Q: What is the target?

A: A NUDIX domain-containing protein from Bacillaceae, possibly just one domain of it. The binder is a 121-residue nanobody.

Q: Here are the starting sequences.

Target: MKNPFHHLARAVFINENKILLAQAKGDTNTFLPGGHVEFGESANETLKREIQEEMGIDCAPDHFLGLIEHKWEKKGILHCEINQLFEVKSSELSLDINPPSCEPHLSFFGVV

Nanobody: QVQLVESGGGLVQAGGSLRLSCAASGYTDTIILMGWFRQAPGKEREGVAAMLISNDRTLYADSVKGRFTISRDKGKNTVYLQMDSLKPEDTATYYCAAYSFEEGYKSDWHWGQGTQVTVSS

Predicted structure:
């Protein structure tokens, strides 16, 4: 019997003492930008792909910050997550104002 | 599920020091970062200092760099804010905050109730 394992890569964008977060419109929760590592991808490749899809910018993954395991249950199914965190840089991103989103259901903003 | 309790606030003269503590309890294994925010009357809440729990990397607001230091106890979920060279402009309610993974690939902020810091001239 399979239980879902989720391998995610998460971007920590730090610019001008702010950290970038994403939020689905209508939600109170946020998340670090990123997403599932797909078969055949490295975490760095995932971050470049996801950031391009979500925000339309190029990024450079930098320092590995660590791995955080997490599990949660929904509809009787236990989900296990492995989250690889990387510091990420981009010359195309300033957090002085909220960055634009390429996904209409998401918004992005800097938090100090 | 994460609970945060601040302590250490009070009244101090300009140029003085205070040390704030924040103890995290509950399910703390998924905390990504902990930090301090502050809010003065009539102003928006602003970030003061933060620490990435995975590697103890620190961030500071420009207004507090060189005067405030965030630190933590290894093996405990307690962070500290050492506030030196305090100015009347530092007067605010200080909130401990933790950002952690939650259900459904989401994350959320958890907040303490706040501790008052008053810096007199």
């Amino acid at each position: 019997m399979k239980n879902p394992f989720h391998h995610l890569a998460r971007a920590v964008f730090i610019n001008e003492n702010k950290i970038l977060l994403a939020q689905a419109k209508g939600d109170t929760n946020t998340f670090l930008p990123g997403g599932h590592v797909e078969f055949g991808e490295s975490a760095n490749e995932t971050l470049k792909r996801e950031i391009q899809e979500e925000m339309g910018i190029d990024c450079a993954p930098d320092h590995f910050l660590g791995l955080i395991e997490h599990k949660w249950e929904k509809k009787g199914i236990l989900h296990c997550e492995i989250n690889q965190l990387f510091e990420v840089k981009s010359s195309e991103l300033s957090l002085d104002i909220n960055p634009p989103s390429c996904e209409p259901h998401l918004s992005f903003f800097g938090v100090v | 599920q994460v609970q945060l309790v601040e302590s250490g606030g009070g009244l101090v003269q300009a140029g003085g020091s205070l040390r704030l503590s924040c103890a995290a309890s509950g399910y703390t294994d998924t905390i990504i970062l902990m930090g301090w925010f502050r809010q003065a009357p009539g102003k928006e809440r602003e970030g003061v200092a933060a620490m990435l729990i995975s590697n103890d990397r620190t961030l500071y607001a420009d207004s507090v760099k060189g005067r405030f230091t965030i630190s933590r106890d290894k093996g405990k979920n307690t962070v500290y804010l050492q506030m030196d060279s305090l100015k009347p402009e530092d007067t605010a309610t200080y909130y401990c905050a933790a950002y952690s993974f939650e259900e459904g690939y989401k994350s959320d902020w958890h907040w303490g109730q706040g501790t008052q810091v008053t810096v007199s001239s």

Where is the binding site?

A: Mostly on the target's strands, including the stretch from Ile68 to Trp72, and on loop residues such as Thr30, Phe31 and Leu32. Numbering is sequential along each chain rather than by an antibody scheme. All structures and binding effects here come from computation, not measurement. Each mutant is made from the parent, the best nanobody so far, and compared with it.

Q: Does Phe101Asp reduce the nanobody's predicted hold on the target?

A: Yes, greatly. Phe101, in CDR3, lies against the target's Arg10, Ile68, His70, Asn83 and Leu85. With aspartate, no reliable bound structure emerges. A short, charged side chain probably cannot replace a ring on this partly hydrophobic patch.

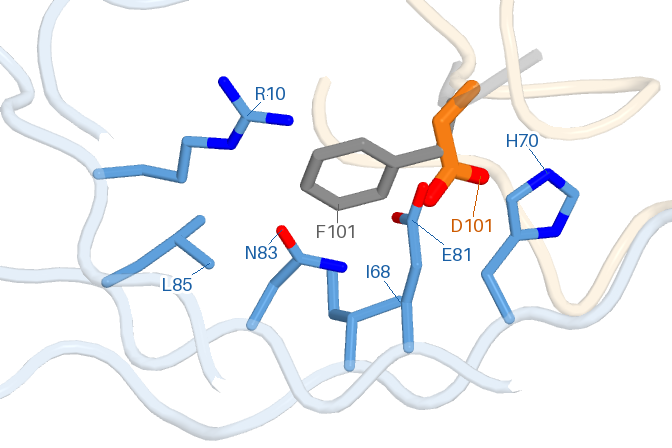
Phe101Asp overlaid on the parent's pose near the target's Ile68, His70 and Leu85, with the old side chain gray, the new one orange and target residues blue. Throughout, dashed lines are the polar contacts of just the one model drawn; the description keeps to bonds found in a majority of the models.

Q: True or false: Ile32Asn+Glu102Tyr+Gly104Pro would outperform the parent.

A: False, it is predicted to underperform badly, and its placement is uncertain. In the parent, CDR1's Ile32 packs against the target's Leu32, Glu102's backbone hydrogen-bonds to the target's His70, and Gly104 grazes the target's Trp72. Lost hydrophobic contact or a proline-stiffened CDR3 could be responsible.

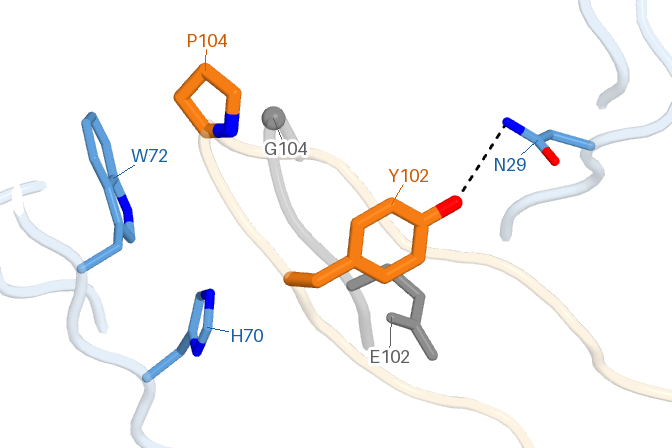
Glu102Tyr and Gly104Pro near the target's Asn29, His70 and Trp72.

Q: Does Thr30Ser+Tyr99Val+Phe101Met push predicted affinity up or down?

A: Far down, with no dependable pose. The nanobody's Thr30 normally rests on the target's Ile68 and His70. CDR3's Tyr99 covers the target's Leu21 and Leu32 and hydrogen-bonds to its Thr30 and Phe31 backbone. Removing a methyl group and two rings together plausibly leaves too little surface in contact.

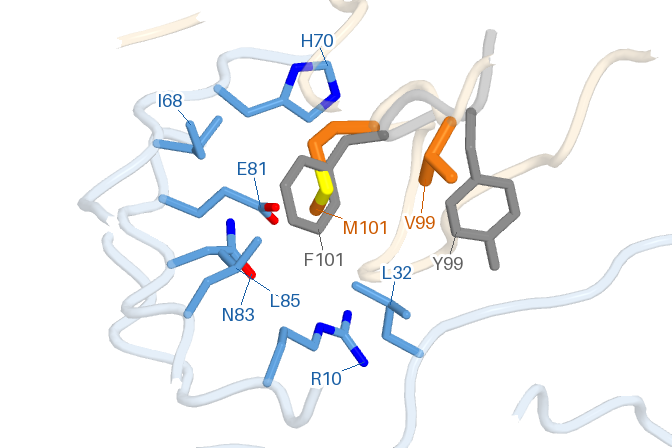
Phe101Met and Tyr99Val with the target's Leu32, Ile68, His70 and Leu85.

Q: Where does Lys106Leu+Ser107Tyr land relative to the parent?

A: Below it, in predicted binding. Leucine cannot keep Lys106's salt bridge to the target's Asp27. Tyr107 retains serine's backbone bond to the target's Thr30 and adds packing on its Phe31 and Leu32, but the nanobody's Phe101 loses the target's Arg10 and Leu85. The added bulk apparently fails to repay these losses.

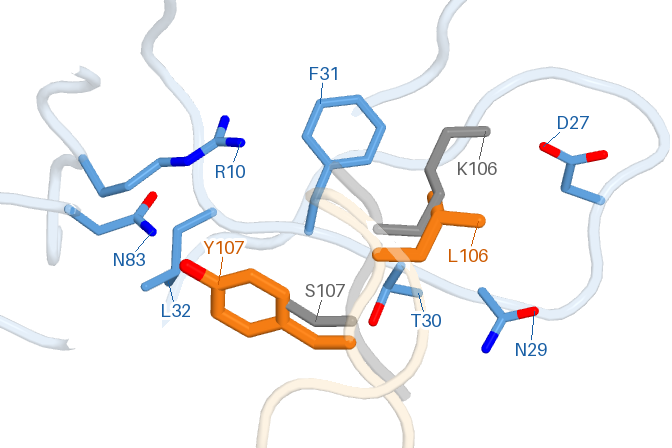
Lys106Leu and Ser107Tyr with the target's Asp27, Thr30, Phe31 and Leu32.

Q: Up, down or flat: how does Asp29Met+Glu102Tyr affect predicted binding?

A: Down. CDR1's Asp29 only brushes the target's Ile68, and methionine finds no lasting partner. Tyr102 keeps the backbone bond to the target's His70. Other contacts reshuffle, with the nanobody's Thr30 leaving that histidine and its Leu33 reaching the target's Ile19, but they offer no clear explanation.

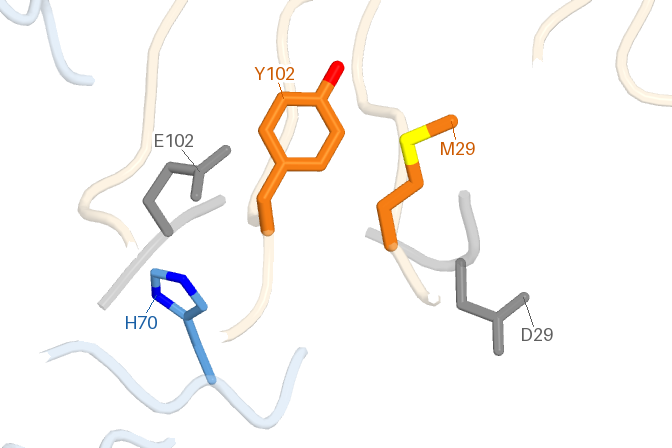
Glu102Tyr and Asp29Met with the target's His70, the parent overlaid on the mutant's pose.

Q: Describe the change in predicted affinity from Tyr99Ile+Glu102Leu.

A: It falls steeply. Leu102 keeps the backbone bond and adds contact with the target's Asn29. Ile99, however, loses tyrosine's packing and hydrogen bonds and merely skims the target's Ile19. This suggests that being hydrophobic is not enough at 99, where reach seems to matter too.

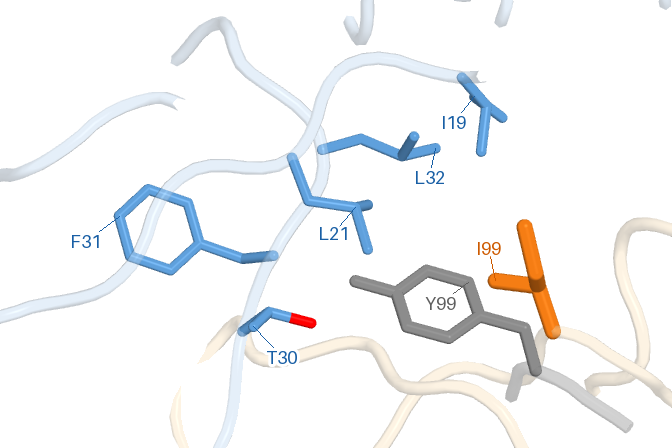
Tyr99Ile with the target's Ile19, Leu21, Thr30, Phe31 and Leu32.

Q: Does Tyr105Phe weaken the modelled grip?

A: No, the modelled grip becomes firmer, and this mutant becomes the parent. Removing the hydroxyl from this CDR3 residue costs a hydrogen bond to the target's His6. Yet the ring still sits against the target's His6, Leu8, His36 and Trp72 and now meets its Glu81, while the backbone bond to its Arg10 survives. The hydroxyl may cost more to bury than its bond returns.

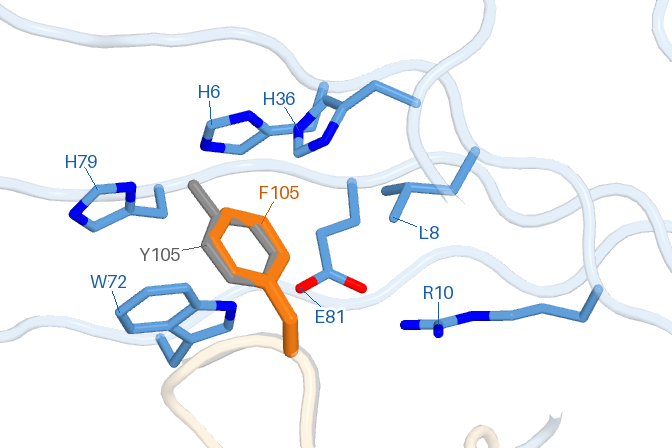
Tyr105Phe among the target's His6, Leu8, His36, Trp72 and Glu81.

Q: True or false: Glu103Val would beat the parent.

A: False, the two are predicted to roughly tie, so the parent stays. Both side chains lean on the target's Trp72, and valine also touches its Lys74. The negative charge at this CDR3 position seems dispensable, and the extra contact brings no evident benefit.

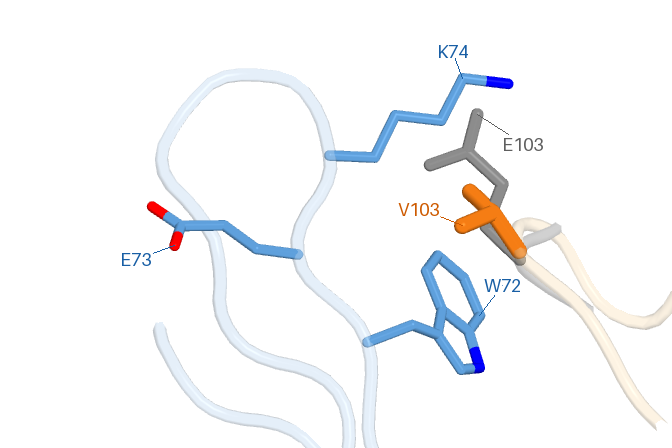
Glu103Val beside the target's Trp72, Glu73 and Lys74.

Q: Which way does Phe105Pro+Asp108Tyr move expected affinity?

A: Sharply down. Of phenylalanine's partners, proline keeps only the target's Trp72. Lacking an amide hydrogen, it also cannot donate a backbone bond, and the one to the target's Arg10 disappears. Tyr108 packs against and hydrogen-bonds to the target's Asn29, which aspartate scarcely reaches, but that probably cannot offset the missing ring.

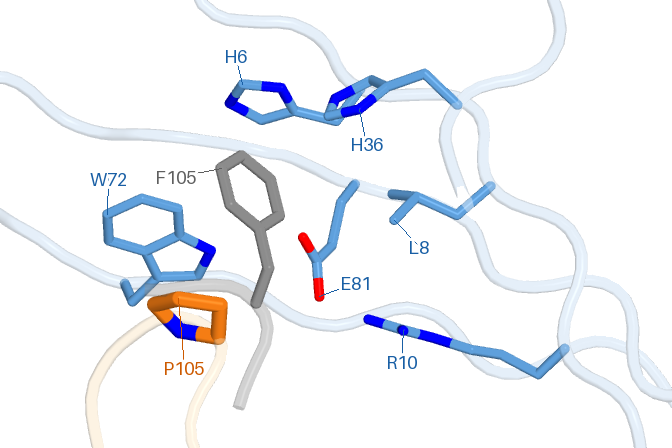
Phe105Pro with the target's His6, Leu8, Arg10, His36 and Trp72.

Q: Where do the predictions place Leu52Val+Tyr99Ile?

A: Far below the parent. In CDR2, position 52 trades the target's Val12 for its Leu65. Ile99 has no stable contact, whereas tyrosine reaches the target's Leu21, Thr30 and Phe31. Isoleucine fares poorly alongside two different mutations, which points toward position 99 without isolating it.

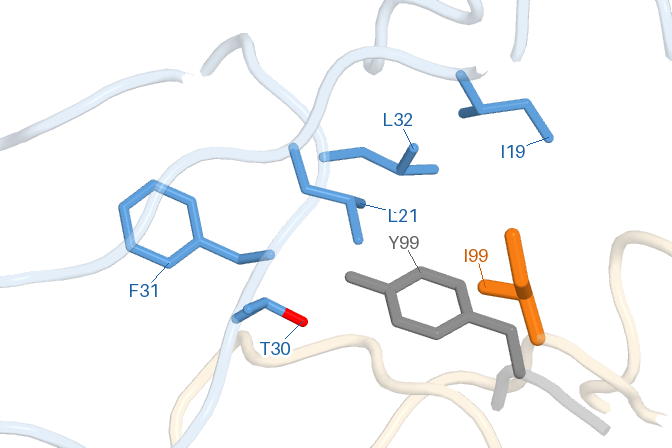
Tyr99Ile near the target's Leu21, Thr30 and Phe31.

Q: Is Tyr99Val+Phe105Gln up, down or flat?

A: Well down in predicted binding, with no trustworthy placement. Valine is too short to copy tyrosine's contacts, and glutamine puts a flexible, polar chain where a ring meets the target's Leu8 and Trp72. Either could undermine the interface.

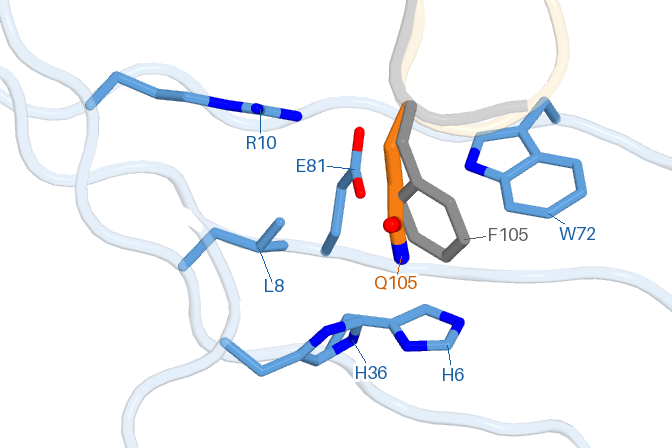
Phe105Gln with the target's His6, Leu8, His36 and Trp72.

Q: What happens to computed affinity with Phe101Tyr+Asp108Phe?

A: It drops substantially. Phe108 gains packing on the target's Asn29. Tyr101 keeps the target's Ile68, His70 and Asn83 but loses its Arg10 and Leu85, and the nanobody's Phe105 loses its backbone bond to that arginine. There may be no room for a hydroxyl at 101, though Phe108 could also displace the loop.

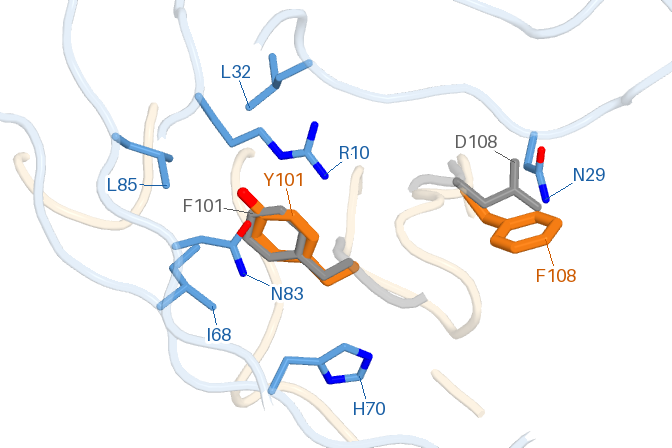
Phe101Tyr and Asp108Phe with the target's Arg10, Asn29, Ile68 and Leu85.

Q: Does Asn55Leu+Leu59Trp+Ser107Thr loosen the predicted hold?

A: Yes, it is reduced. In CDR2, Leu55 packs on the target's Leu65, which asparagine hardly meets, while Trp59 keeps the target's Ile14 but loses its Ile19. Thr107 adds hydrogen bonds to the target's Thr30 and contact with its Phe31, as the nanobody's Tyr99 and Lys106 lose their links to that phenylalanine. The new contacts may come at the expense of more useful ones.

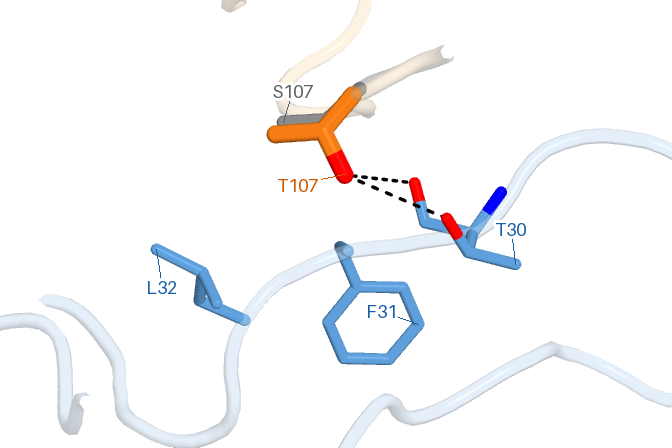
Ser107Thr beside the target's Thr30, Phe31 and Leu32.

Q: True or false: Ser54Ala+Tyr99Trp+Ser107Gly would bind better than the parent.

A: True, as predicted, and it becomes the new parent. Trp99 spans the target's Leu21, Phe31 and Leu32, keeping the hydrogen bond to its Thr30 but not the one to the Phe31 backbone. Gly107 preserves the backbone pairing with that threonine. CDR2's Ala54 swaps a hydrogen bond to the target's Leu65 backbone for packing. A broader ring with a small neighbor may fit better, but credit belongs to the three together.

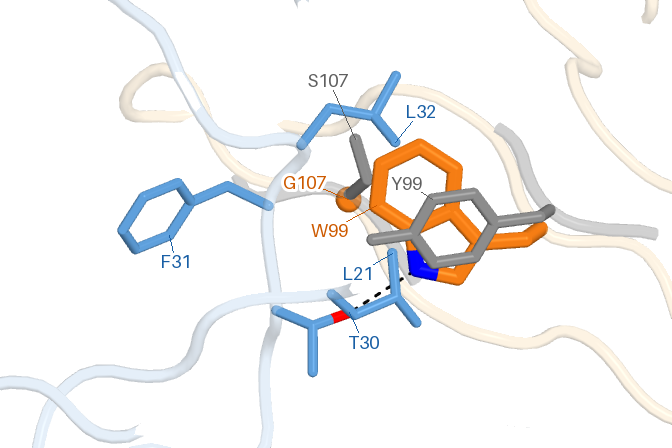
Tyr99Trp and Ser107Gly with the target's Leu21, Thr30, Phe31 and Leu32.

Q: Does Phe101Asp+Glu103Asp+Phe105Tyr send modelled affinity up or down?

A: A long way down. Asp101 gives up the ring's packing and sits near the target's Glu81, where like charges should repel. Asp103 loses the target's Trp72, and Tyr105 leaves its usual site for the target's Arg10 and Phe31. Both Phe101Asp and tyrosine at 105 are also disfavored individually in the earlier comparisons.

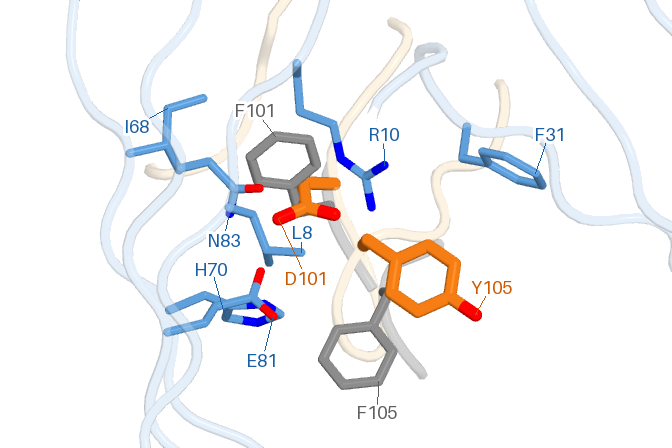
Phe105Tyr and Phe101Asp with the target's Arg10, Phe31, His70 and Glu81.

Q: How does Trp99Phe+Phe101Tyr rank against the parent?

A: Far lower in predicted binding, with no convincing pose. Phenylalanine at 99 is smaller and cannot make tryptophan's hydrogen bond to the target's Thr30, while 101 again acquires a hydroxyl. Simply keeping both positions aromatic appears insufficient.

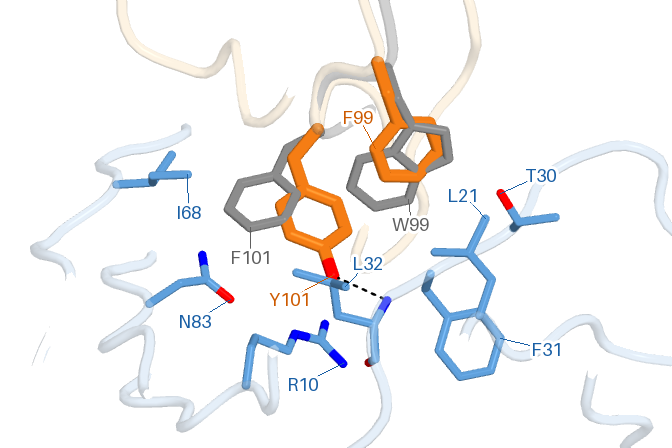
Phe101Tyr and Trp99Phe with the target's Leu21, Thr30, Ile68 and Asn83.

Q: Up, down or flat for Glu102Ala+Trp109Tyr?

A: Up, in predicted binding, so both mutations enter the parent. Ala102 keeps the backbone bond to the target's His70. Tyr109, like tryptophan, only grazes the target's Leu21 and Val111. Elsewhere, the nanobody's Leu52 leaves the target's Leu65, and framework Tyr60 loses a backbone bond to the target's Asn17. The contacts do not account for the gain.

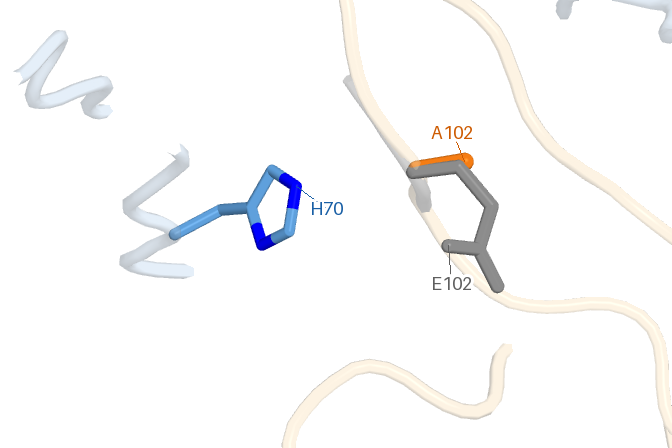
Glu102Ala beside the target's His70.

Q: How does expected affinity change with Ile32Gly+Leu52Tyr?

A: It falls heavily, and no pose is reliable. In this parent, Ile32 rests on the target's Ile68 and Leu85, and Leu52 on its Val12. Glycine removes one hydrophobic side chain, while tyrosine may crowd the other's space.

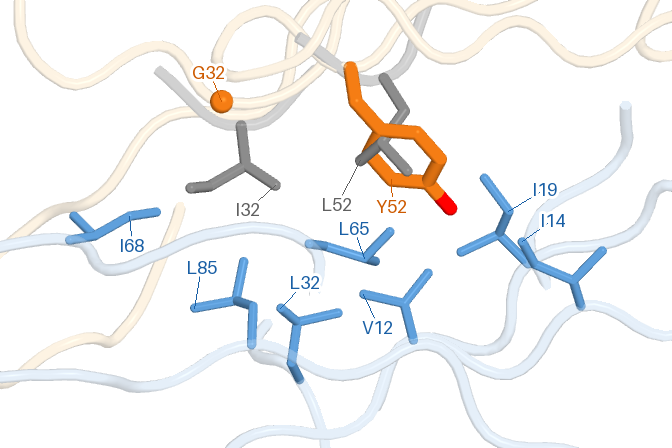
Leu52Tyr and Ile32Gly with the target's Val12, Leu65, Ile68 and Leu85.

Q: Which design is best overall?

A: The one carrying Ser54Ala+Tyr99Trp+Glu102Ala+Tyr105Phe+Ser107Gly+Trp109Tyr. It is predicted to bind far better than the starting nanobody, with a confidently modelled interface.

Final sequence: QVQLVESGGGLVQAGGSLRLSCAASGYTDTIILMGWFRQAPGKEREGVAAMLIANDRTLYADSVKGRFTISRDKGKNTVYLQMDSLKPEDTATYYCAAWSFAEGFKGDYHWGQGTQVTVSS

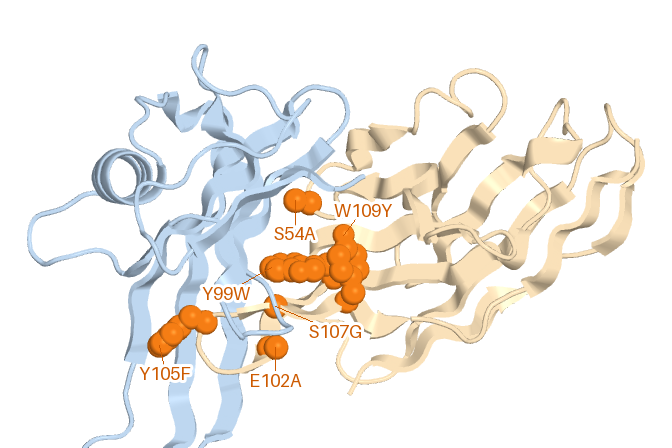
The whole final complex, with the target pale blue, the nanobody pale orange and side chains that differ from the start as orange spheres.

Q: What does this target want from a binder?

A: The predictions favor three aromatic anchors in CDR3. At 99 they favor a large ring that can hydrogen-bond, with tryptophan covering the target's Leu21, Phe31 and Leu32. At 101 they favor phenylalanine against the target's Ile68, His70 and Asn83. At 105, phenylalanine beats tyrosine among the target's His6, Leu8, His36 and Trp72.

Around these, the favored design has small residues at 102 and 107, whose backbones bond to the target's His70 and Thr30. It keeps hydrophobic Ile32 and Leu52, and salt bridges from Lys106 and Arg57 to the target's Asp27 and Glu87. Position 103 accepts glutamate or valine.

The predictions most directly disfavor aspartate at 101. From combined mutations, and so less certainly, they also argue against valine, isoleucine or phenylalanine at 99, methionine or tyrosine at 101, proline or glutamine at 105, and added bulk at 107 or 108 that gains contacts while disturbing the anchors.